Mutational analysis of a minibinder designed against DsrE

The starting design was a 92-residue helical minibinder, modelled with its first helix lying across loops and strands of its target, the sulfur reduction protein DsrE from Lactiplantibacillus.

Target sequence: MTNLVVHVDEPAKVAMAISNVQNFVAVRPTSTVVVVVNGPAITTLTTSAWDALRQALPQVEIDACHNAMASHQISKAQLPSTVTIVPAGVVRIADLQAEGYAYLRP

Starting binder sequence: SEARRAARRIILAQLSAIVERMARRAELNGDPPDYDGESRLIQMFVHKRVFDESVREVAPRFTSEELENDLDAQRRFLAELQAAISRRAAAE

Structure prediction before any mutation:
């Protein structure tokens, strides 16, 4: 069983990331997928860009990097309640890879 | 059968992921677990009767105050619920 962490740091890559996650889960339904959003892509979490993923695959965890939120003046109240805020996106990614998660940057 | 074993693995993997996410949110974001929202999500993977019976077994071991405010109690509840669901899923 291969678990996957998907790193999204560019706003333009959100649609491809969502398609990749949906395709991965369709082939690997026992695998856990975590999406980690940092960099400029953090601003997409306040928009409808992630709605399709949240509706189709609500079991997929979407993590927001707190440091990126601070850099873009985004507060917790602006995020969907289903998004998890992590202290640092890169640390989350590193910890998941140490647990055996495969890494994908769309 | 092989199909039943595969289905059970999917159920247990997704349950474990949901449980770990609930605990992480409580710890990192200070939010009590969204028991109602996550129960709906768990029921996407676990038969409603199995879920309801497991909750009825485990919930009386805890107070509402503990489940809302005590991180250790929240972790124990989720672990016991996961174990109860797993036992019942294996019997079906």
């Amino acid at each position: 069983m291969t678990n996957l962490v998907v790193h999204v740091d560019e706003p333009a890559k959100v649609a491809m990331a969502i398609s990749n996650v949906q395709n991965f889960v369709a082939v690997r339904p026992t695998s856990t997928v975590v999406v980690v959003v940092n960099g400029p892509a953090i601003t997409t979490l306040t928009t409808s860009a992630w709605d399709a993923l949240r509706q189709a695959l609500p079991q997929v965890e979407i993590d927001a990097c707190h440091n990126a939120m601070a850099s873009h003046q985004i507060s917790k109240a602006q995020l969907p309640s289903t998004v998890t805020i992590v202290p640092a996106g890169v640390v989350r990614i590193a910890d998941l890879q140490a647990e055996g998660y495969a890494y994908l940057r769309p | 059968s092989e199909a039943r074993r595969a289905a059970r693995r999917i159920i247990l993997a997704q349950l474990s992921a949901i449980v770990e996410r609930m605990a992480r949110r409580a710890e990192l974001n200070g939010d009590p677990p969204d028991y109602d929202g996550e129960s709906r999500l768990i029921q996407m993977f676990v038969h409603k009767r199995v879920f309801d019976e497991s909750v009825r077994e485990v919930a009386p071991r805890f107070t509402s105050e503990e489940l809302e405010n005590d991180l250790d109690a929240q972790r124990r509840f989720l672990a016991e619920l996961q174990a109860a669901i797993s036992r019942r899923a294996a019997a079906e």

Early in that helix, Ile10, Ala13 and Gln14 met the target's Pro29–Thr30 loop. Further along, binder Arg21 and Arg25 hydrogen-bonded to the target backbone, and Arg24 formed a salt bridge with target Glu61. Binder Asn29 and Asp31 engaged target Lys76, with Asn29 also contacting target Ile85. All structures and mutational effects were inferred from computational predictions, not measured. Each design was compared with the best so far, called the reference, and mutations were carried forward only where stated.

The first design carried Ala89→Val and ranked better than the start. This position in the binder's last helix had no stable contact with the target before or after, so the contacts did not explain the gain. The design became the reference.

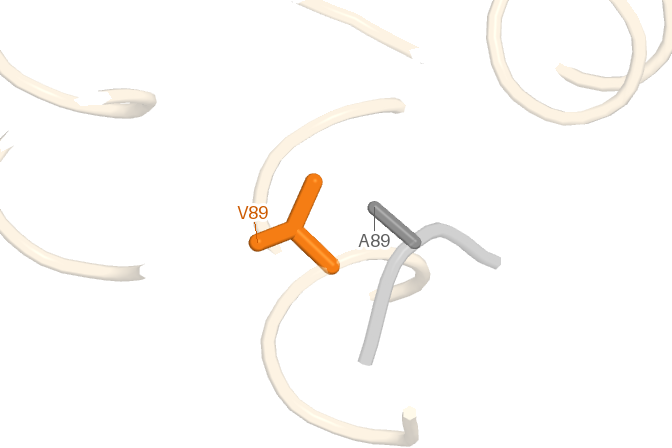
Ala89→Val, with the old side chain gray and the new one orange; target residues, blue in close-ups, are too distant to appear here. In every panel, a dashed line is a polar contact in that particular model; the description keeps to bonds found in a majority of the models.

With Asn29→Gln, predicted affinity fell sharply. Asn29 had rested against target Ile85 and hydrogen-bonded to that residue's backbone, while its own backbone bonded to target Lys76. The mutant could not be placed reliably. Glutamine keeps the amide but adds a methylene, which suggested that reach mattered here.

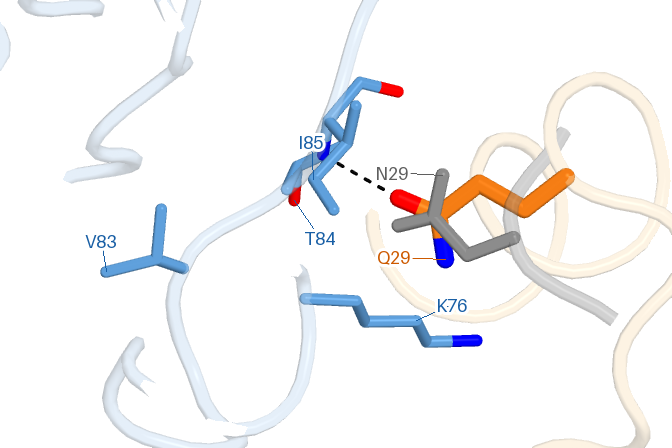
Asn29→Gln beside target Lys76, Val83, Thr84 and Ile85.

Asn29→Leu with Phe45→Tyr came out far behind in the prediction, without a dependable binding mode. Leucine resembles asparagine in size but cannot form side-chain hydrogen bonds, and tyrosine added a hydroxyl to a ring that had lain against target Gln59. Either could have contributed.

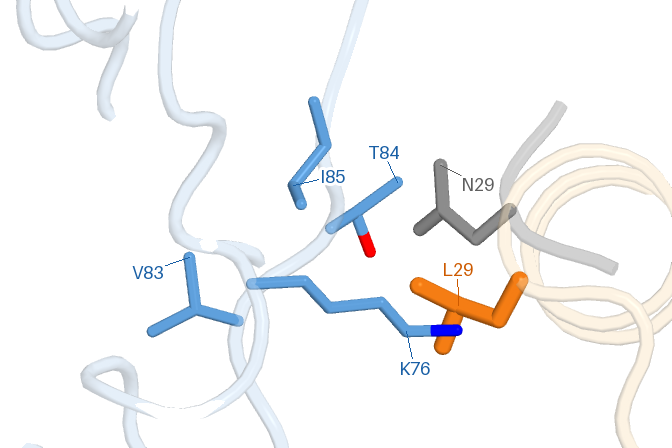
Asn29→Leu, overlaid on the reference pose, near target Lys76 and Ile85.

A design combining Asn29→Gln, Gly37→Ala and Val50→Ile ranked far worse, and its placement was uncertain. Binder Gly37 and Val50 had made no consistent target contact, so the glutamine, already unfavorable alone, was a plausible cause.

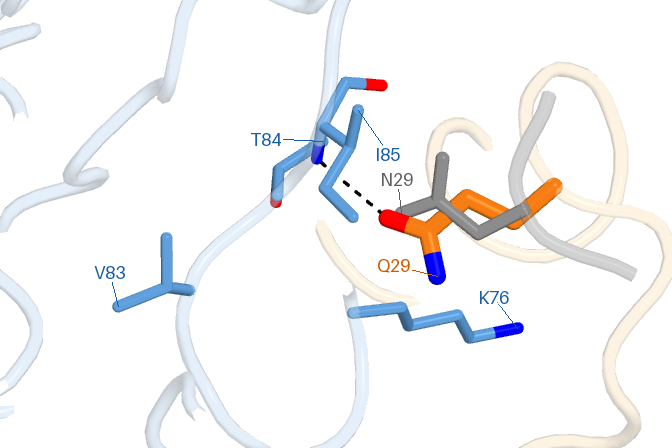
Asn29→Gln with target Lys76 and Val83 to Ile85.

Together, Ala17→Met, Arg24→Ile and Leu41→Met were predicted to be highly damaging. In the reference, Ala17 had grazed target Thr32, Arg24 had paired with target Glu61, and Leu41 had sat against target Pro58 and Gln59. No reliable complex emerged. The lost salt bridge or crowding by methionine might have been responsible, but the effects were not separated.

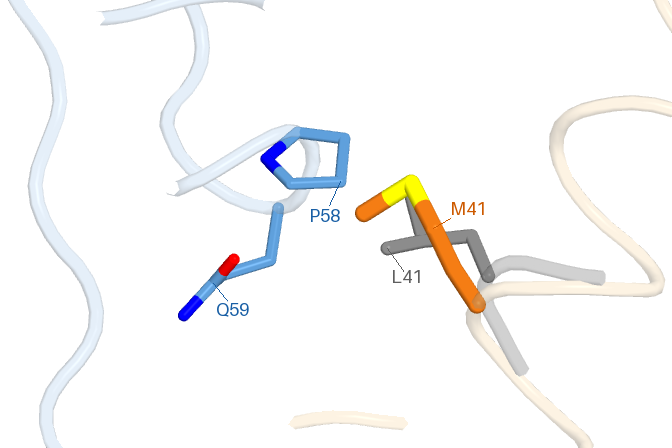
Leu41→Met, overlaid on the reference pose, beside target Pro58 and Gln59.

Asp31→Glu was expected to reduce affinity. The aspartate, in a binder loop, had formed a salt bridge with target Lys76, whereas the mutant had no well-defined position on the target. Because the charge was conserved, the placement of the carboxylate probably mattered.

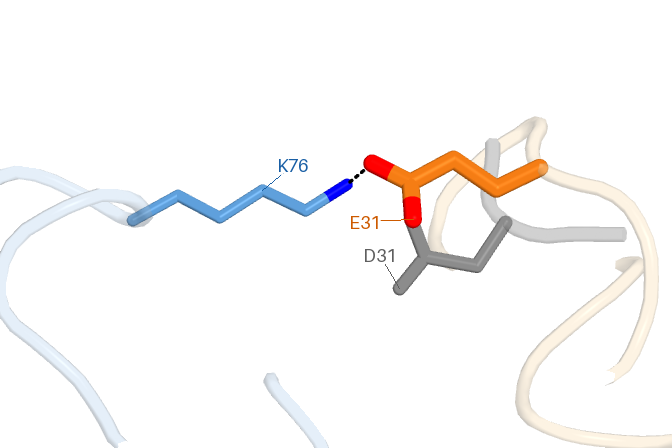
Asp31→Glu beside target Lys76.

Predicted affinity dropped steeply with Arg21→Gln, Leu28→Lys and Leu41→Ala. Arg21 had lain against target Glu61, Leu28 against target Val86 and Pro87, and Leu41 against target Pro58 and Gln59. The new complex was uncertain. Making one leucine charged and truncating the other may have cost nonpolar packing, although no mutation was isolated.

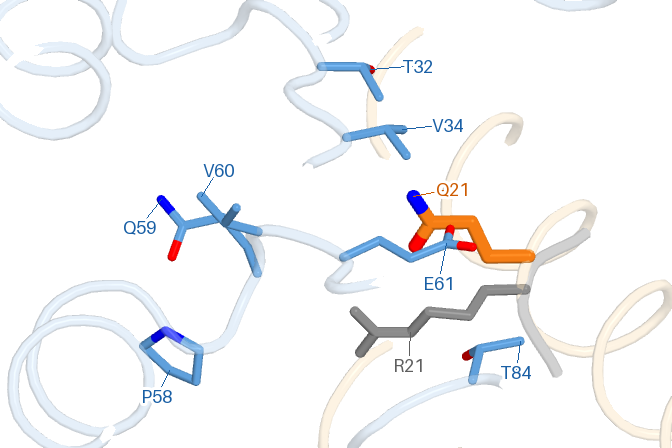
Arg21→Gln, overlaid on the reference pose, near target Thr32, Pro58 to Glu61, and Thr84.

The pair Arg21→Phe and Asp31→Glu ranked far worse and gave no trustworthy arrangement. The loss exceeded that from Glu31 alone, suggesting that a rigid, nonpolar ring was a poor substitute for arginine beside the target's acidic Glu61.

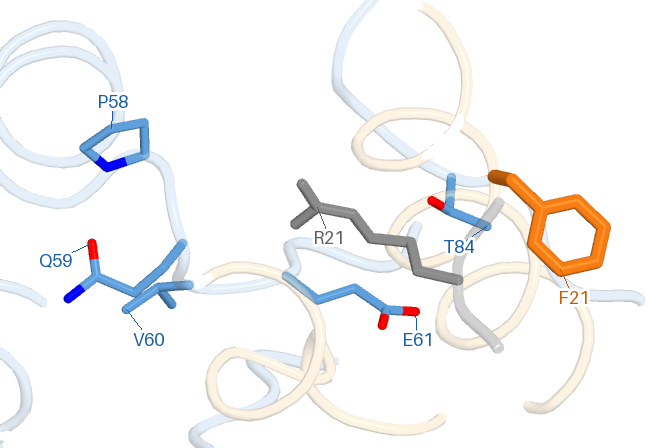
Arg21→Phe, overlaid on the reference pose, near target Pro58 to Glu61 and Thr84.

Arg9→Glu was predicted to be tolerated, ranking about level with the reference. Arg9 had made no persistent target contact, and Glu9 only brushed target Thr30, consistent with a peripheral site indifferent to charge. Binder Arg21 gained a hydrogen bond to the backbone of target Val60, but the mutation was not retained.

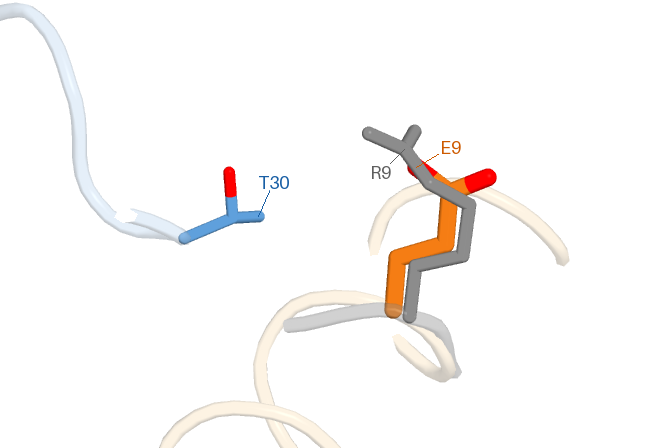
Arg9→Glu near target Thr30, with the earlier binder overlaid on the new pose.

Ala13→Pro was expected to reduce affinity greatly. Ala13 had only lightly touched target Met1 in the reference, yet the mutant could not be positioned with confidence. Proline lacks the backbone amide hydrogen needed within a helix, so it probably distorted the main binding helix.

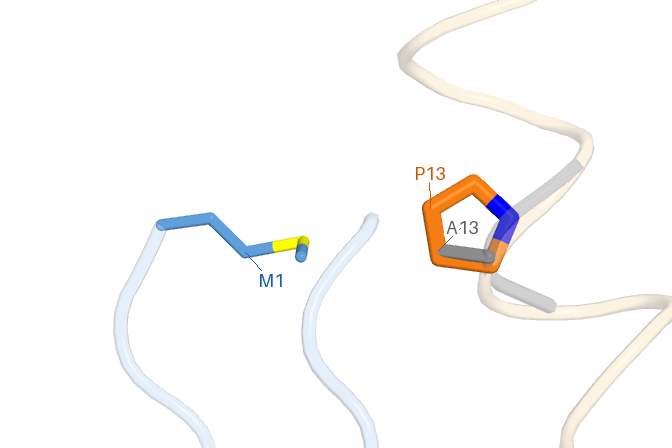
Ala13→Pro near target Met1.

The Leu28→Phe design came out behind in the prediction. Leucine had fitted against target Val86 and Pro87, and no dependable pose was found with phenylalanine. Both are hydrophobic, so the ring's size or shape may have suited this patch less well.

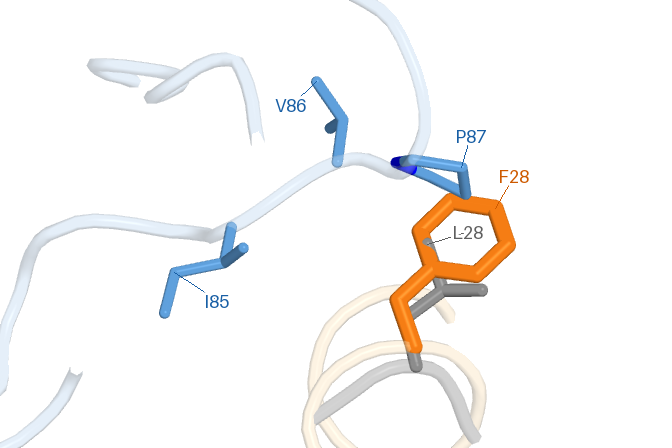
Leu28→Phe beside target Ile85, Val86 and Pro87.

With Ala6→Glu, Met44→Asp and Arg87→Glu, predicted affinity rose. Glu6 just reached target Pro29, Asp44 gave up the methionine's contact with target Pro58, and binder position 87 remained without stable contact. Elsewhere, binder Ala17 and Ile18 settled against target Gln59, and Arg24 against target Thr84, while binder Ile10 and Phe45 lost their contacts with target Thr30 and Gln59, respectively. The gain may have reflected this reseating of the first helix, but could not be assigned to one mutation. All three joined Val89 in the new reference.

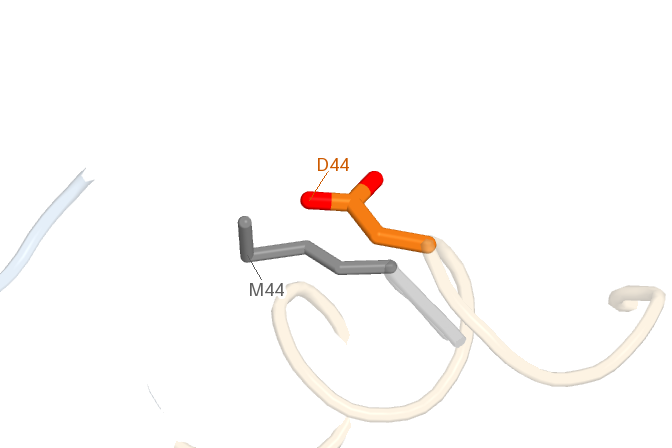
Met44→Asp, with the earlier binder overlaid on the new pose and no target residue close enough to draw.

Glu2→Ala with Asn29→Gln ranked far worse, and the binding mode was unresolved. Binder Glu2 had no regular target contact, so the likelier cause was again disturbance of the bonds to target Lys76 and Ile85.

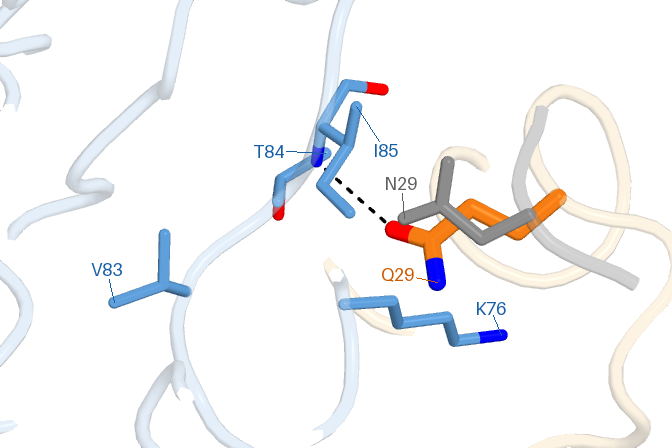
Asn29→Gln near target Lys76, Thr84 and Ile85.

The combination of Asn29→Gln, Gly37→Ala and Asp72→Glu was predicted to be strongly damaging. Gln29 kept the packing and hydrogen bond with target Ile85, but its backbone bond to target Lys76 was lost. Ala37 skimmed target Ser81 and Thr82, and binder position 72 stayed out of contact. Binder Asp34 gained a hydrogen bond to target Ser81, while binder Ala17 left target Gln59. The longer amide may have reached Ile85 only by displacing the binder backbone.

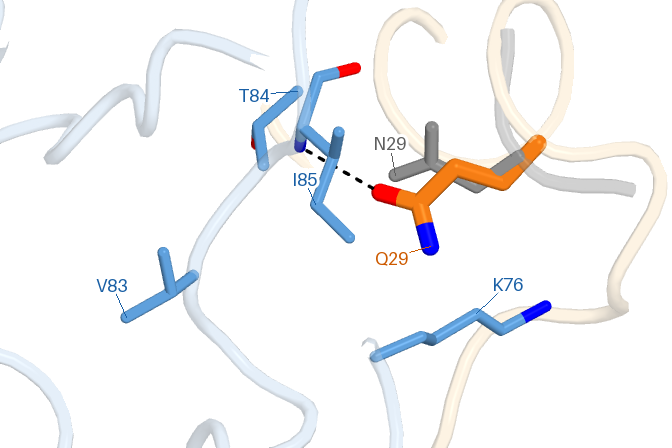
Asn29→Gln alongside target Lys76, Val83, Thr84 and Ile85.

Asn29→Gln paired with Ala59→Leu fell far behind in the prediction, with no reliable placement. Binder Ala59, in the third helix, had not steadily engaged the target, and the result was consistent with the effect of glutamine alone.

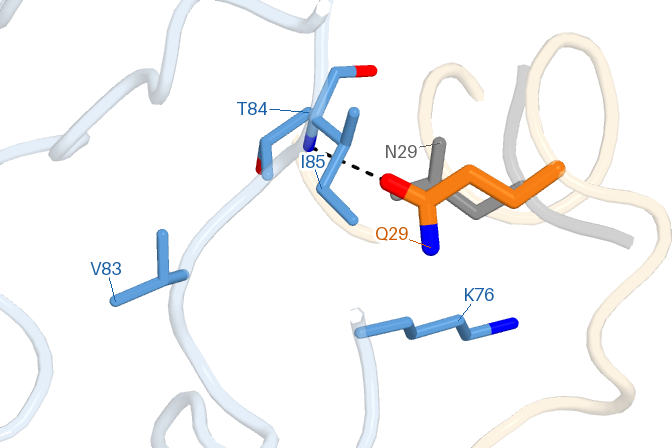
Asn29→Gln with target Lys76 and the Val83–Ile85 segment.

Glu20→Arg and Ser64→Asp were together expected to enhance affinity greatly. Glu20 had made no stable contact, whereas Arg20 hydrogen-bonded to Thr32 in a target loop; binder position 64 had no steady contact in either form. Binder Gln14 and Arg21 gained hydrogen bonds to the backbones of target Pro29 and Val60, respectively. Arg21 also shifted its packing from target Glu61 to Thr82, and Arg24 ceased to lean on target Thr84 and Arg92. Arginine's reach and hydrogen-bond donors offered a plausible explanation, although it was not tested alone. This design became the reference.

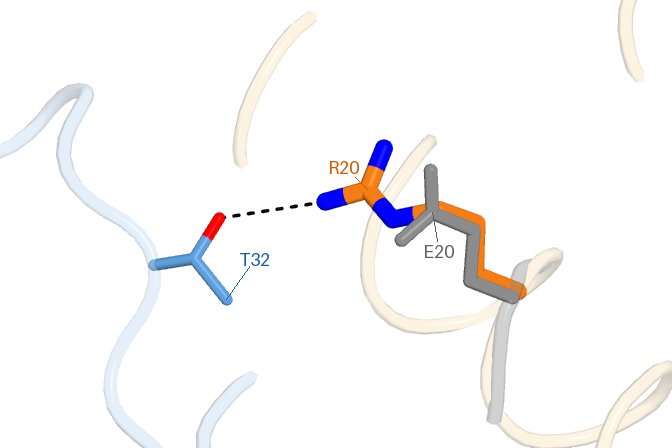
Glu20→Arg beside target Thr32.

A design with Asn29→Asp, Asp31→Thr and Glu38→Asp ranked far worse and could not be placed convincingly. Asp29 lacked the amide donor that had presumably bonded to the backbone of target Ile85, and Thr31 lacked the charge to pair with target Lys76. Glu38 had only marginally contacted target Thr82, making the first two mutations the likelier causes.

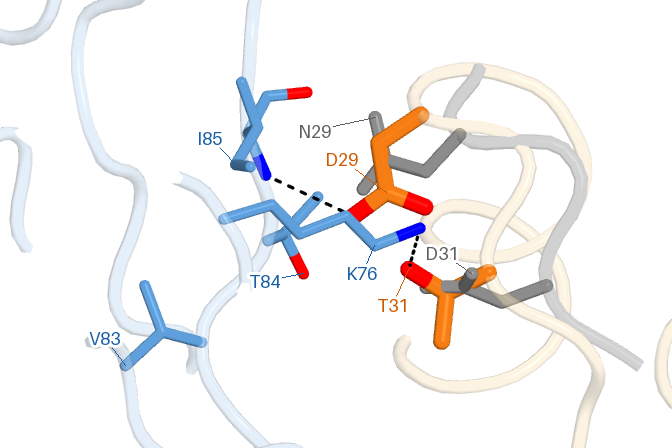
Asn29→Asp and Asp31→Thr near target Lys76 and Val83 to Ile85.

For Ile10→Leu, Ala13→Ile and Arg25→Tyr, predicted affinity fell markedly. Ile10 and Ala13 had rested on target Pro29 and Thr30, while Arg25 had lain along target Thr82 and Thr84 and bonded to the backbone of target Val83. The new pose was uncertain. Tyrosine may have failed to replace that bond, or the altered aliphatic side chains may have fitted poorly.

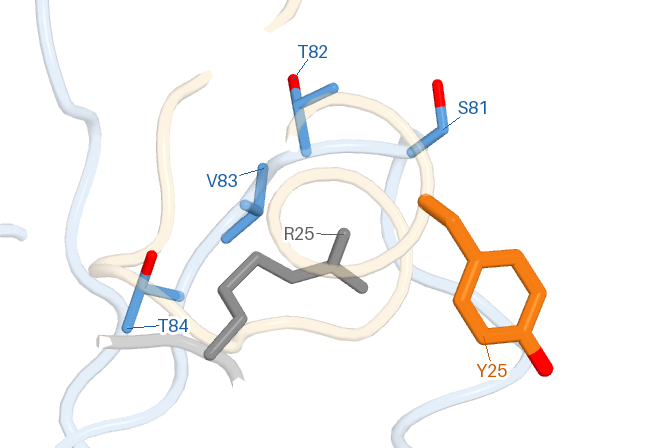
Arg25→Tyr, overlaid on the reference pose, beside target Ser81 to Thr84.

Asn29→Arg was predicted to be severely damaging, and no credible complex was obtained. A long, positive side chain probably could not reproduce asparagine's close fit at target Ile85, and may have been repelled by target Lys76.

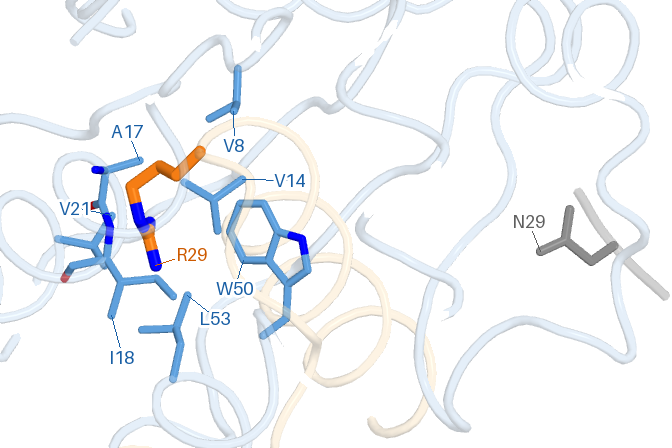
Asn29→Arg, overlaid on the reference pose, with target residues including Val14, Ile18, Trp50 and Leu53.

The best design overall was the one that introduced Glu20→Arg and Ser64→Asp, on top of Ala89→Val, Ala6→Glu, Met44→Asp and Arg87→Glu. It ranked far better than the start, and its interface was predicted with confidence.

Final binder sequence: SEARREARRIILAQLSAIVRRMARRAELNGDPPDYDGESRLIQDFVHKRVFDESVREVAPRFTDEELENDLDAQRRFLAELQAAISERVAAE

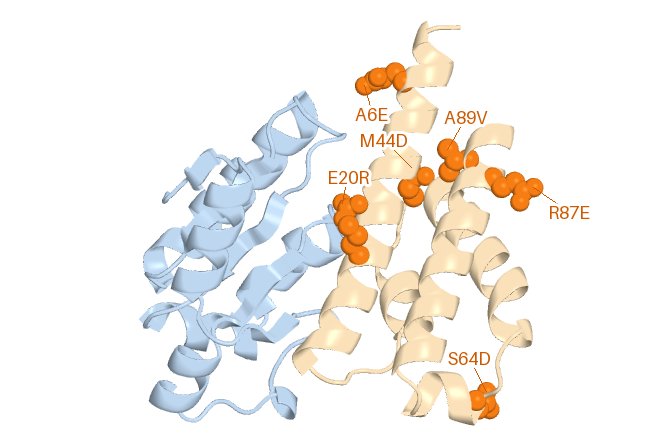
The final complex, with the target pale blue, the binder pale orange and side chains that differ from the start as orange spheres.

The predictions favored a continuous first helix presenting hydrogen-bond donors to the target's exposed backbone. The clearest preference was for asparagine at binder position 29, against target Ile85, with a short acidic side chain at position 31 for target Lys76. In the best design, binder Arg20 reached target Thr32, Arg21 the backbone of target Pro58 and Val60, Arg24 the carboxylates of target Glu61 and Asp63, and Arg25 the backbone of target Val83, although none of these positions was varied alone. Binder Gln14 bonded to the backbone of target Pro29, and small or aliphatic side chains at binder positions 10, 13, 17, 18 and 41 supplied packing against the target's loops. The predictions disfavored replacing Asn29, even with glutamine, lengthening Asp31, placing phenylalanine at position 28 or proline at position 13, and combinations that removed the interface arginines.